# A nanobody against a DUF2185 domain-containing protein

The target is a DUF2185 domain-containing protein from Bacteroidota: MSKQFKENLDTAVFTSNYIMKENYPVVYVVHHEDGTWDFWGEQIIDESEIIVVSLRQILDIDPTILELNDLPVAFTAMRKSREDPWMVASKN

The starting nanobody, numbered sequentially rather than by an antibody scheme, is: QVQLQESGGGLVQPGGSLRLSCAASGDFSSVFAVGWYRQAPGHQRELVAVKVVGGSPVYTESVKGRFTISRDNARKMVYLQMNSLKPEDTAVYYCNAKKLYPGARYGLYDDYWGQGTQVTVSS

Backbone model:
């Protein structure tokens, strides 16, 4: 079974410096109604830590994100750690 | 609460330019990201440009070098300067603002959208 996102790997996504620069795990993912993706750690976030990167960059640092390739729009996924399974829920 | 109103769309020939404006009302100073999205008939809405506070603007590949996003906090305005327009740029353009929820874990934020402005590029 081949897993891949529908989105082009150059697609802009939101994340934080904690994820990209400090190697904290992605534990909260949002697939918004408009098709955009966010990837967050557990940290309390201030505005200066928010960055935009490519989907490719997220997958390079955490290949387990591919497990969410079919997460529908308006859904979220959450896990306790990089080693724990994803728990999927609708945003509402 | 932030409310957004776009203007500046219209009909333009290929190679032409347009400047879209987005007037914000409400609590604009707490907006951490502004952006422009577009949607053509029968297509999904797509990101065109986004700028987070403190960061450089990011553009979708097809508009790099042609489009420029900017933000004027004093006037509560977001702009999209569109140069070298092509027929494939034809779409409704939407202004977007993102406001971080105070003390948020997991990057929780609210999205705010304008109603859109039509840009049509044809000869």
């Amino acid at each position: 079974m081949s897993k891949q996102f529908k989105e082009n790997l150059d697609t802009a996504v939101f994340t934080s410096n904690y994820i990209m620069k400090e190697n904290y795990p992605v534990v909260y993912v949002v697939h918004h109604e408009d098709g955009t993706w966010d990837f967050w750690g557990e940290q309390i976030i201030d505005e200066s830590e928010i960055i935009v990167v490519s989907l490719r960059q997220i997958l390079d640092i955490d290949p387990t994100i591919l497990e969410l390739n079919d997460l529908p729009v308006a859904f979220t996924a959450m896990r306790k750690s990089r080693e724990d399974p994803w728990m999927v829920a609708s945003k509402n | 609460q932030v409310q957004l109103q776009e203007s500046g769309g219209g009909l333009v020939q290929p190679g032409g330019s347009l400047r879209l404006s987005c007037a914000a009302s409400g609590d604009f100073s707490s907006v951490f990201a502004v952006g422009w999205y577009r949607q053509a008939p029968g297509h999904q809405r797509e990101l065109v440009a986004v700028k987070v506070v403190g960061g450089s603007p990011v553009y979708t590949e097809s508009v790099k070098g042609r489009f420029t996003i900017s933000r004027d906090n004093a006037r509560k305005m977001v702009y999209l300067q569109m140069n070298s327009l092509k027929p494939e740029d034809t779409a409704v353009y939407y202004c977007n603002a993102k406001k971080l929820y105070p003390g948020a874990r997991y990057g929780l934020y609210d999205d705010y959208w304008g109603q859109g402005t039509q840009v049509t590029v044809s000869s």

Every structure and every effect on binding described here is predicted by computation rather than measured.

## The aromatic residues of CDR3 and their surroundings

The first trial is Y106F. In the binder's CDR3, Y106 rests against target V27, Y28, G41, E42 and M78, while its backbone hydrogen-bonds to W40. The Y106F form is predicted to grip the target about as tightly as the starting design, which remains the incumbent, the best design so far. Phenylalanine keeps most of the packing and the bond to target W40, and adds a backbone bond to Q43. The tyrosine hydroxyl therefore seems dispensable.

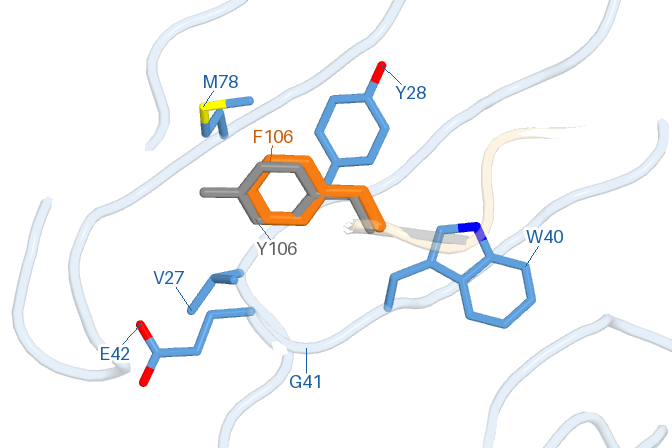
Y106F among target V27, Y28, W40, G41, E42 and M78, with the old side chain gray, the new one orange and target residues blue. The close-ups each come from a single predicted structure, whose polar contacts are dashed; the text counts only contacts that most of the models share.

D111S replaces a CDR3 aspartate that only grazes target H32. Owing to this mutation, the modelled complex strengthens, and the variant becomes the incumbent. The serine makes no lasting contact with the target. One possible explanation is that removing a negative charge eases the approach to a surface carrying target D34 and D38.

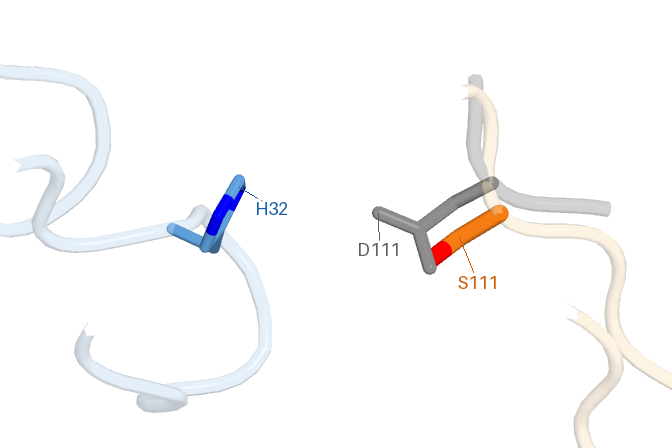
D111S beside target H32.

Y106E puts a carboxylate in place of the ring lying against target Y28, W40, G41, E42 and M78. Against the target, this variant is predicted to perform far worse than the incumbent. It cannot be placed reliably, so its contacts are uncertain. Glutamate probably lacks the broad packing surface shared by tyrosine and phenylalanine, and target E42 may repel it.

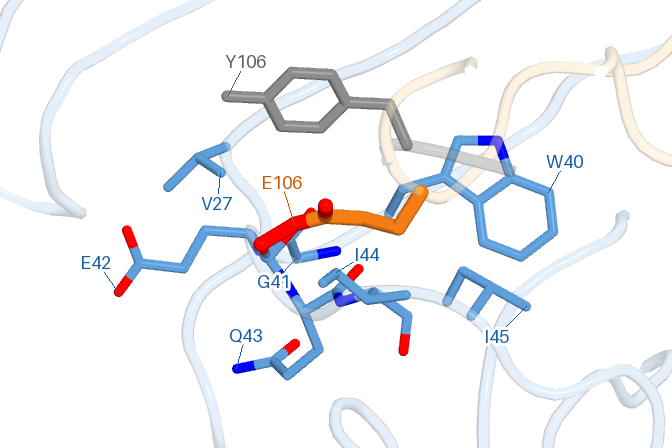
Y106E with target V27, W40 and the stretch from G41 to I45.

Y109Q alters a CDR3 tyrosine that hydrogen-bonds to target H32 and D38 and presses against both, as well as W40. For this variant, predicted binding deteriorates sharply. Glutamine preserves the hydrogen bonds but loses the packing. Elsewhere, binder A104 loses its backbone bond to target I45, and binder R105 its packing against target I44. Polar bonds alone appear insufficient here, and the ring may help seat the whole loop.

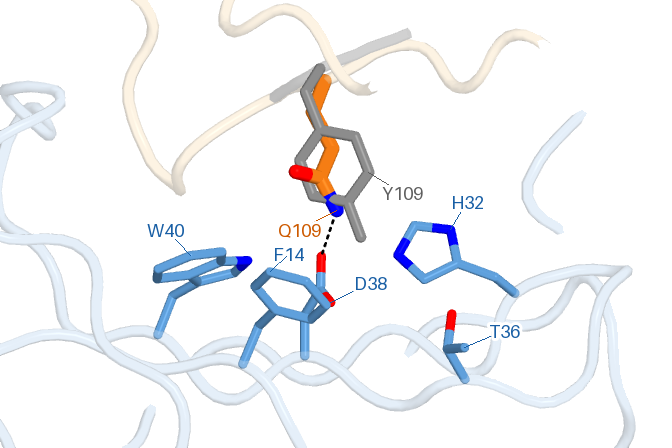
Y109Q with target F14, H32, T36, D38 and W40.

## The rim of the interface in CDR3 and CDR1

G103E adds an acidic side chain to a CDR3 glycine in marginal contact with target I44. The G103E form is expected to hold the target about as tightly as the incumbent and is not carried forward. Glutamate likewise only skims I44, while binder L100 loses its packing against target D46. The position seems to have room for a side chain without offering it a close partner.

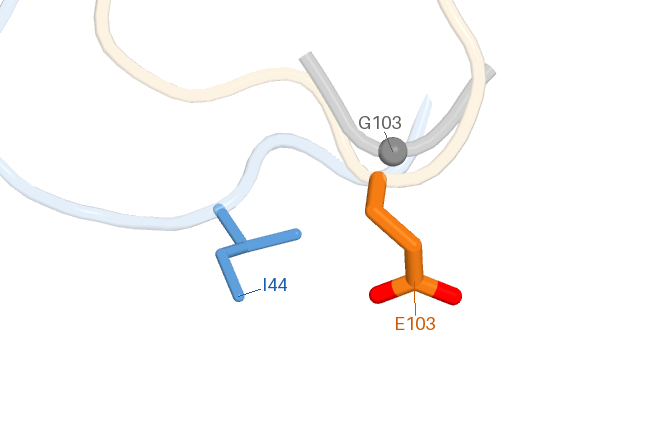
G103E next to target I44.

S29L changes a CDR1 serine that has no consistent contact with the target. With this mutation the computed complex strengthens, and S29L joins D111S in the incumbent. Leucine finds no regular partner on the target either, so the contacts do not explain the gain.

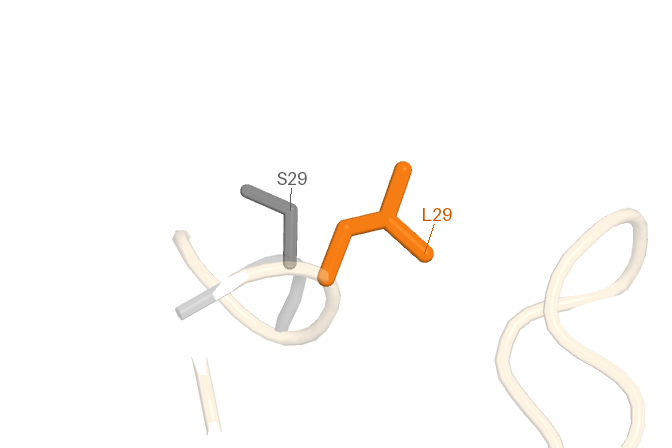
S29L, with no target residue near enough to be drawn.

G103Q revisits the glycine that brushes target I44. In the prediction, this variant performs better against the target than the incumbent, and the mutation is kept. Glutamine makes the same faint contact, leaving the cause unclear. A side chain might steady the loop, with glutamate's charge cancelling that benefit near the acidic target, although the two were tested in slightly different backgrounds.

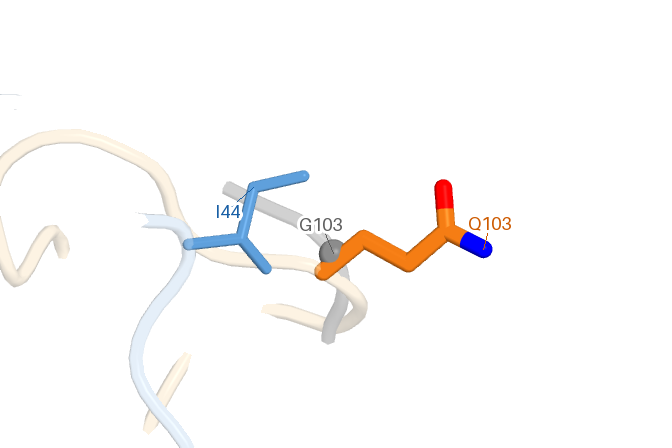
G103Q next to target I44.

## Packing surfaces in CDR3 and CDR2

Y106G removes the side chain that, in the incumbent, lies against target Y28, E42 and M78. For this variant, binding is expected to deteriorate greatly. Glycine retains the backbone bond to target W40 and gains one to Q43, just as phenylalanine does. Their very different outcomes suggest that the aromatic ring supplies something backbone bonds cannot replace.

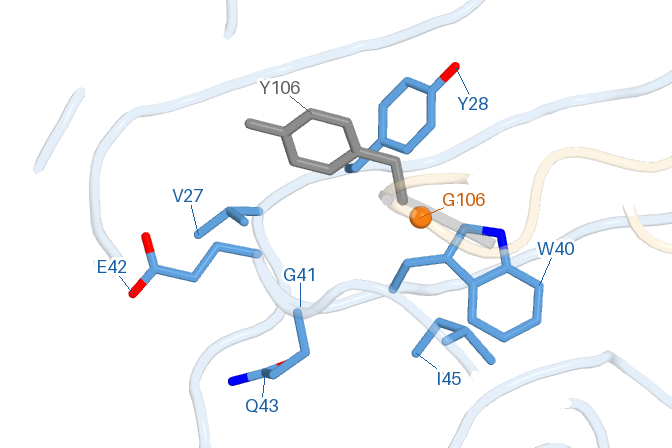
Y106G with target V27, Y28, W40, G41, E42, Q43 and I45.

V58T introduces a hydroxyl where a CDR2 valine meets target V52. The V58T form is modelled as gripping about equally well, and the incumbent stands. Threonine keeps the contact, probably because its branched shape closely resembles that of valine.

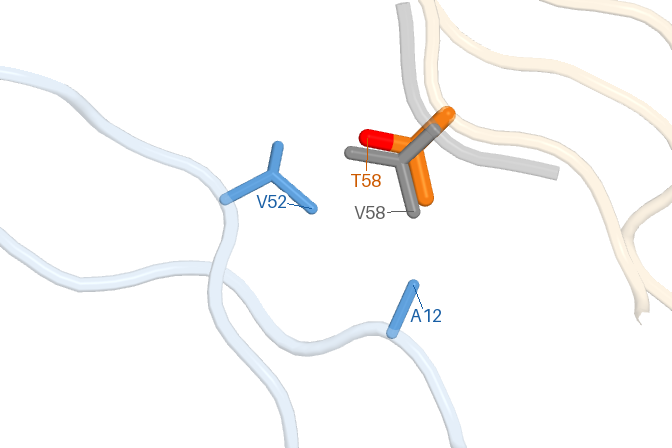
V58T with target A12 and V52.

## The CDR3 backbone along the target's loop

R105P replaces an arginine that hydrogen-bonds to the backbone of target E42. Owing to the mutation, the predicted complex weakens. Proline touches target E42, Q43 and I44 only lightly, although binder Y106 gains a backbone bond to target Q43. Proline cannot donate a hydrogen bond and restricts the backbone, and either property could account for the loss.

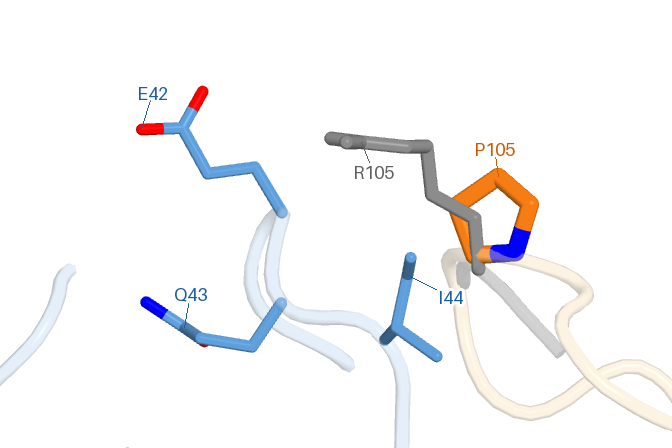
R105P along target E42, Q43 and I44.

L108R puts a positive charge on a position that just reaches target Y28. Against the target, this variant is computed to perform on par with the incumbent, and it is not adopted. Arginine settles on no target residue, suggesting that the leucine's glancing contact contributes little.

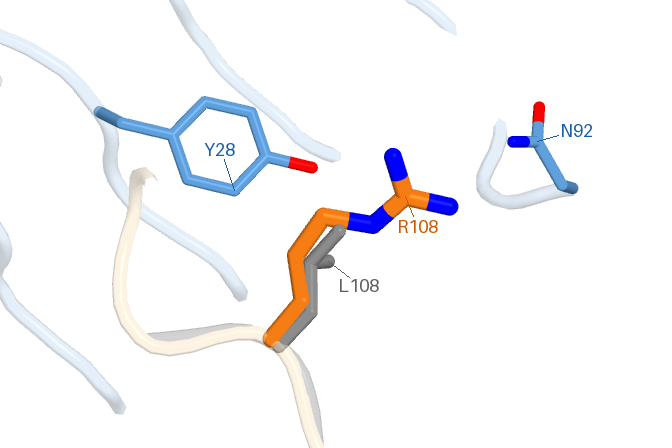
L108R with target Y28 and N92.

A104G strips the methyl group from an alanine whose backbone hydrogen-bonds to the backbone of target I45. For this variant, modelled binding deteriorates severely. The bond disappears, leaving only faint contact with target I44 and I45. Glycine has the backbone atoms needed for the bond, so its extra flexibility is a likely cause.

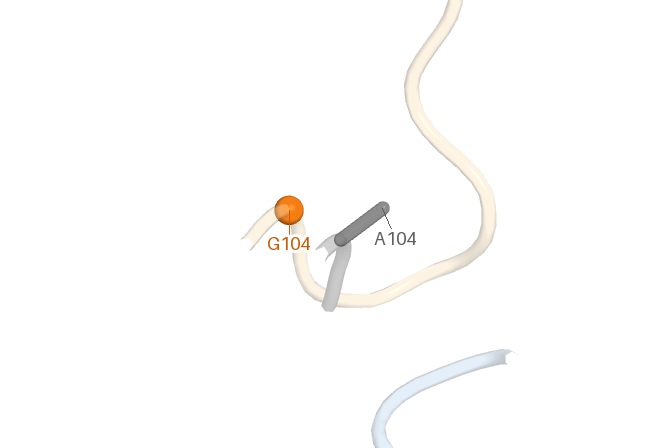
A104G, shown without target residues.

G107R places a long, charged side chain on a glycine lightly touching target W40 and I45. The G107R form is predicted to grip far less tightly. Arginine merely grazes target Y28, and the bonds from binder A104 and R105 to target I45 and E42 vanish. Binder V52 gains contact with target I50, and binder E61 leaves the like-charged target D10, but neither change compensates. The loop probably cannot house arginine without shifting.

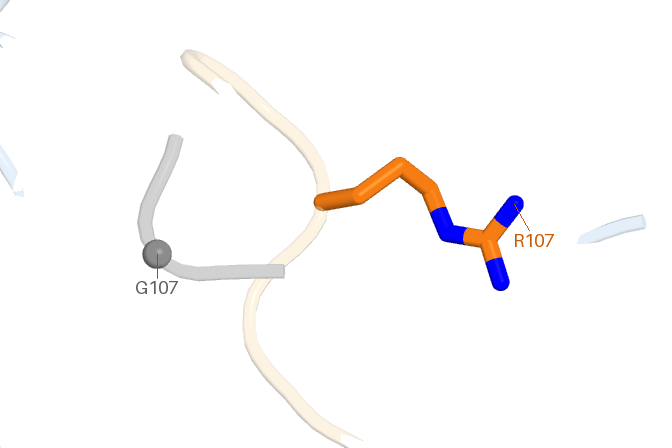
G107R, with the old binder laid onto the new pose and no target residues drawn.

## CDR1 and CDR3 across the target's strands and loop

F32L exchanges a CDR1 ring that nestles against target F14, E47 and I50 for a smaller aliphatic group. As a result, the computed complex weakens greatly. No dependable binding arrangement emerges, so new contacts cannot be assigned. Hydrophobicity alone seems inadequate, and this patch may require the size and flat face of a ring.

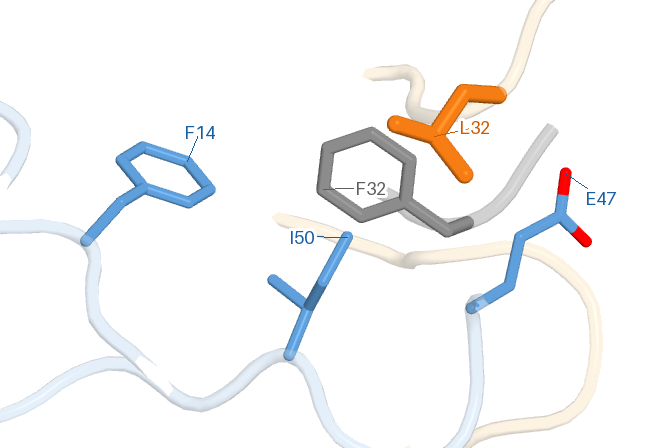
F32L with target F14, E47 and I50.

A104R lengthens the residue whose backbone pairs with target I45. Against the target, this variant is expected to perform worse than the incumbent. The pairing survives, but neighbouring binder R105 loses its bond to target E42. Arginine may disturb the loop locally, and the surviving bond could explain why it costs less than glycine.

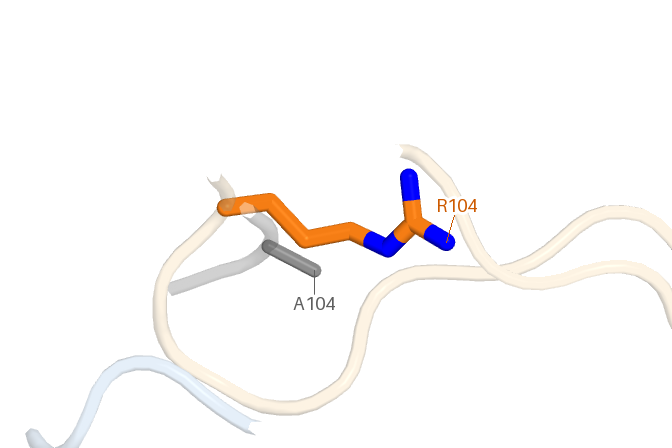
A104R, shown without target residues.

V31I slightly enlarges a CDR1 valine in tenuous contact with target E47. For this variant, predicted binding persists essentially unchanged, and the incumbent keeps valine. Isoleucine engages E47 no more closely. Binder V52 now meets target I50 and binder E61 moves away from target D10, shifts that appear to matter little.

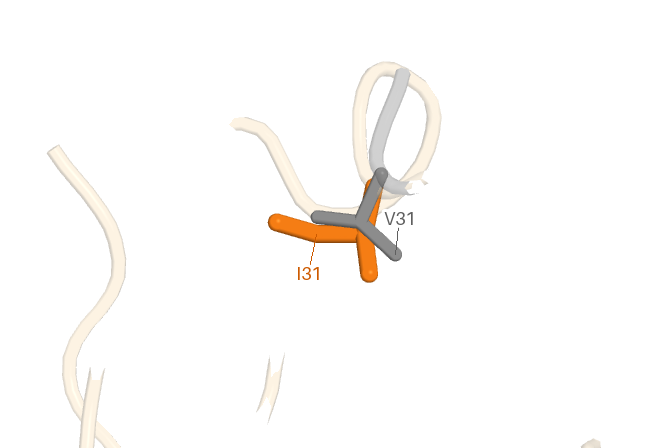
V31I, with no target residue near enough to be drawn.

Y109S shrinks the tyrosine that both hydrogen-bonds to and leans against target H32 and D38. The Y109S form is computed to grip much less tightly. Serine retains only a trace of contact with H32, presumably being too short to put its hydroxyl where tyrosine does. Together with Y109Q, this points to a need for the ring's reach and packing surface.

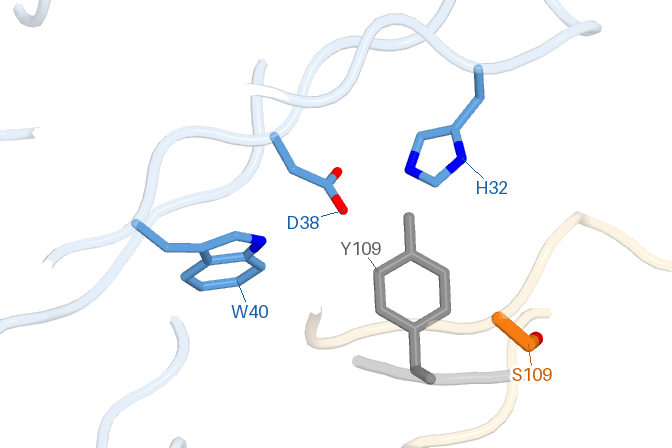
Y109S with target H32, D38 and W40.

L100R introduces a charge where a CDR3 leucine sits against target I45, E47 and I50. Owing to this mutation, the modelled complex weakens sharply. Arginine keeps those neighbours and hydrogen-bonds to the I45 backbone, and binder Y106 gains packing against target W40. However, binder A104 loses its own bond to target I45. Arginine may disrupt that pairing while placing a charge among nonpolar side chains, a cost that nearby acidic residues apparently do not offset.

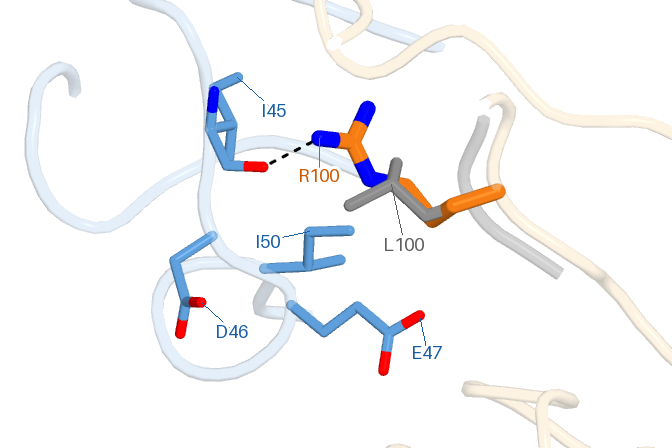
L100R with target I45, D46, E47 and I50.

A104W sets a bulky indole on the alanine bonded to the backbone of target I45. Against the target, this variant is predicted to perform far worse than the incumbent. Tryptophan lies against target I44, but the backbone bond is gone. Binder R105 also loses its bond to target E42, and binder Y106 its packing against target E42 and M78. The added bulk probably pries the loop out of position.

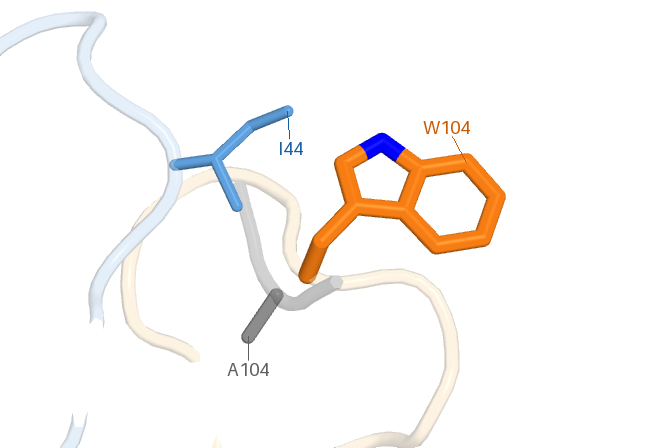
A104W beside target I44.

## What the target wants from a binder

The best design overall carries S29L, G103Q and D111S, and is predicted to bind far better than the starting nanobody, with a confidently modelled interface.

Its sequence is: QVQLQESGGGLVQPGGSLRLSCAASGDFLSVFAVGWYRQAPGHQRELVAVKVVGGSPVYTESVKGRFTISRDNARKMVYLQMNSLKPEDTAVYYCNAKKLYPQARYGLYDSYWGQGTQVTVSS

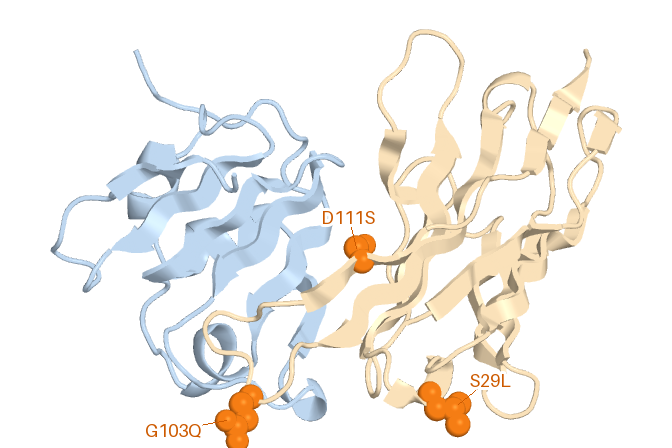
The whole final complex, with the target pale blue, the binder pale orange and the side chains changed by S29L, G103Q and D111S as orange spheres.

The predictions favor aromatic anchors on the binder. F32 covers target F14, E47 and I50, tyrosine or phenylalanine at position 106 meets target Y28, E42 and M78, and Y109 combines packing with hydrogen bonds at target H32 and D38. Every nonaromatic replacement tried at these positions carries a large predicted cost.

They also favor a CDR3 that fits closely along the target's loop from E42 to I45. On the binder, this means nonpolar leucine at 100, compact alanine at 104, hydrogen-bonding arginine at 105 and glycine at 107. The changes to avoid are glycine or bulk at 104, proline at 105, and arginine at 100, 104 or 107, however acidic the target looks.

Binder positions 31, 58 and 108 tolerate the substitutions tried. The computed gains come from positions with little or no direct contact, for reasons that remain uncertain. The predictions thus favor preserving the aromatic anchors and the backbone pairing with target I45, while tuning the binder's periphery with uncharged residues: leucine at 29, glutamine at 103 and serine at 111.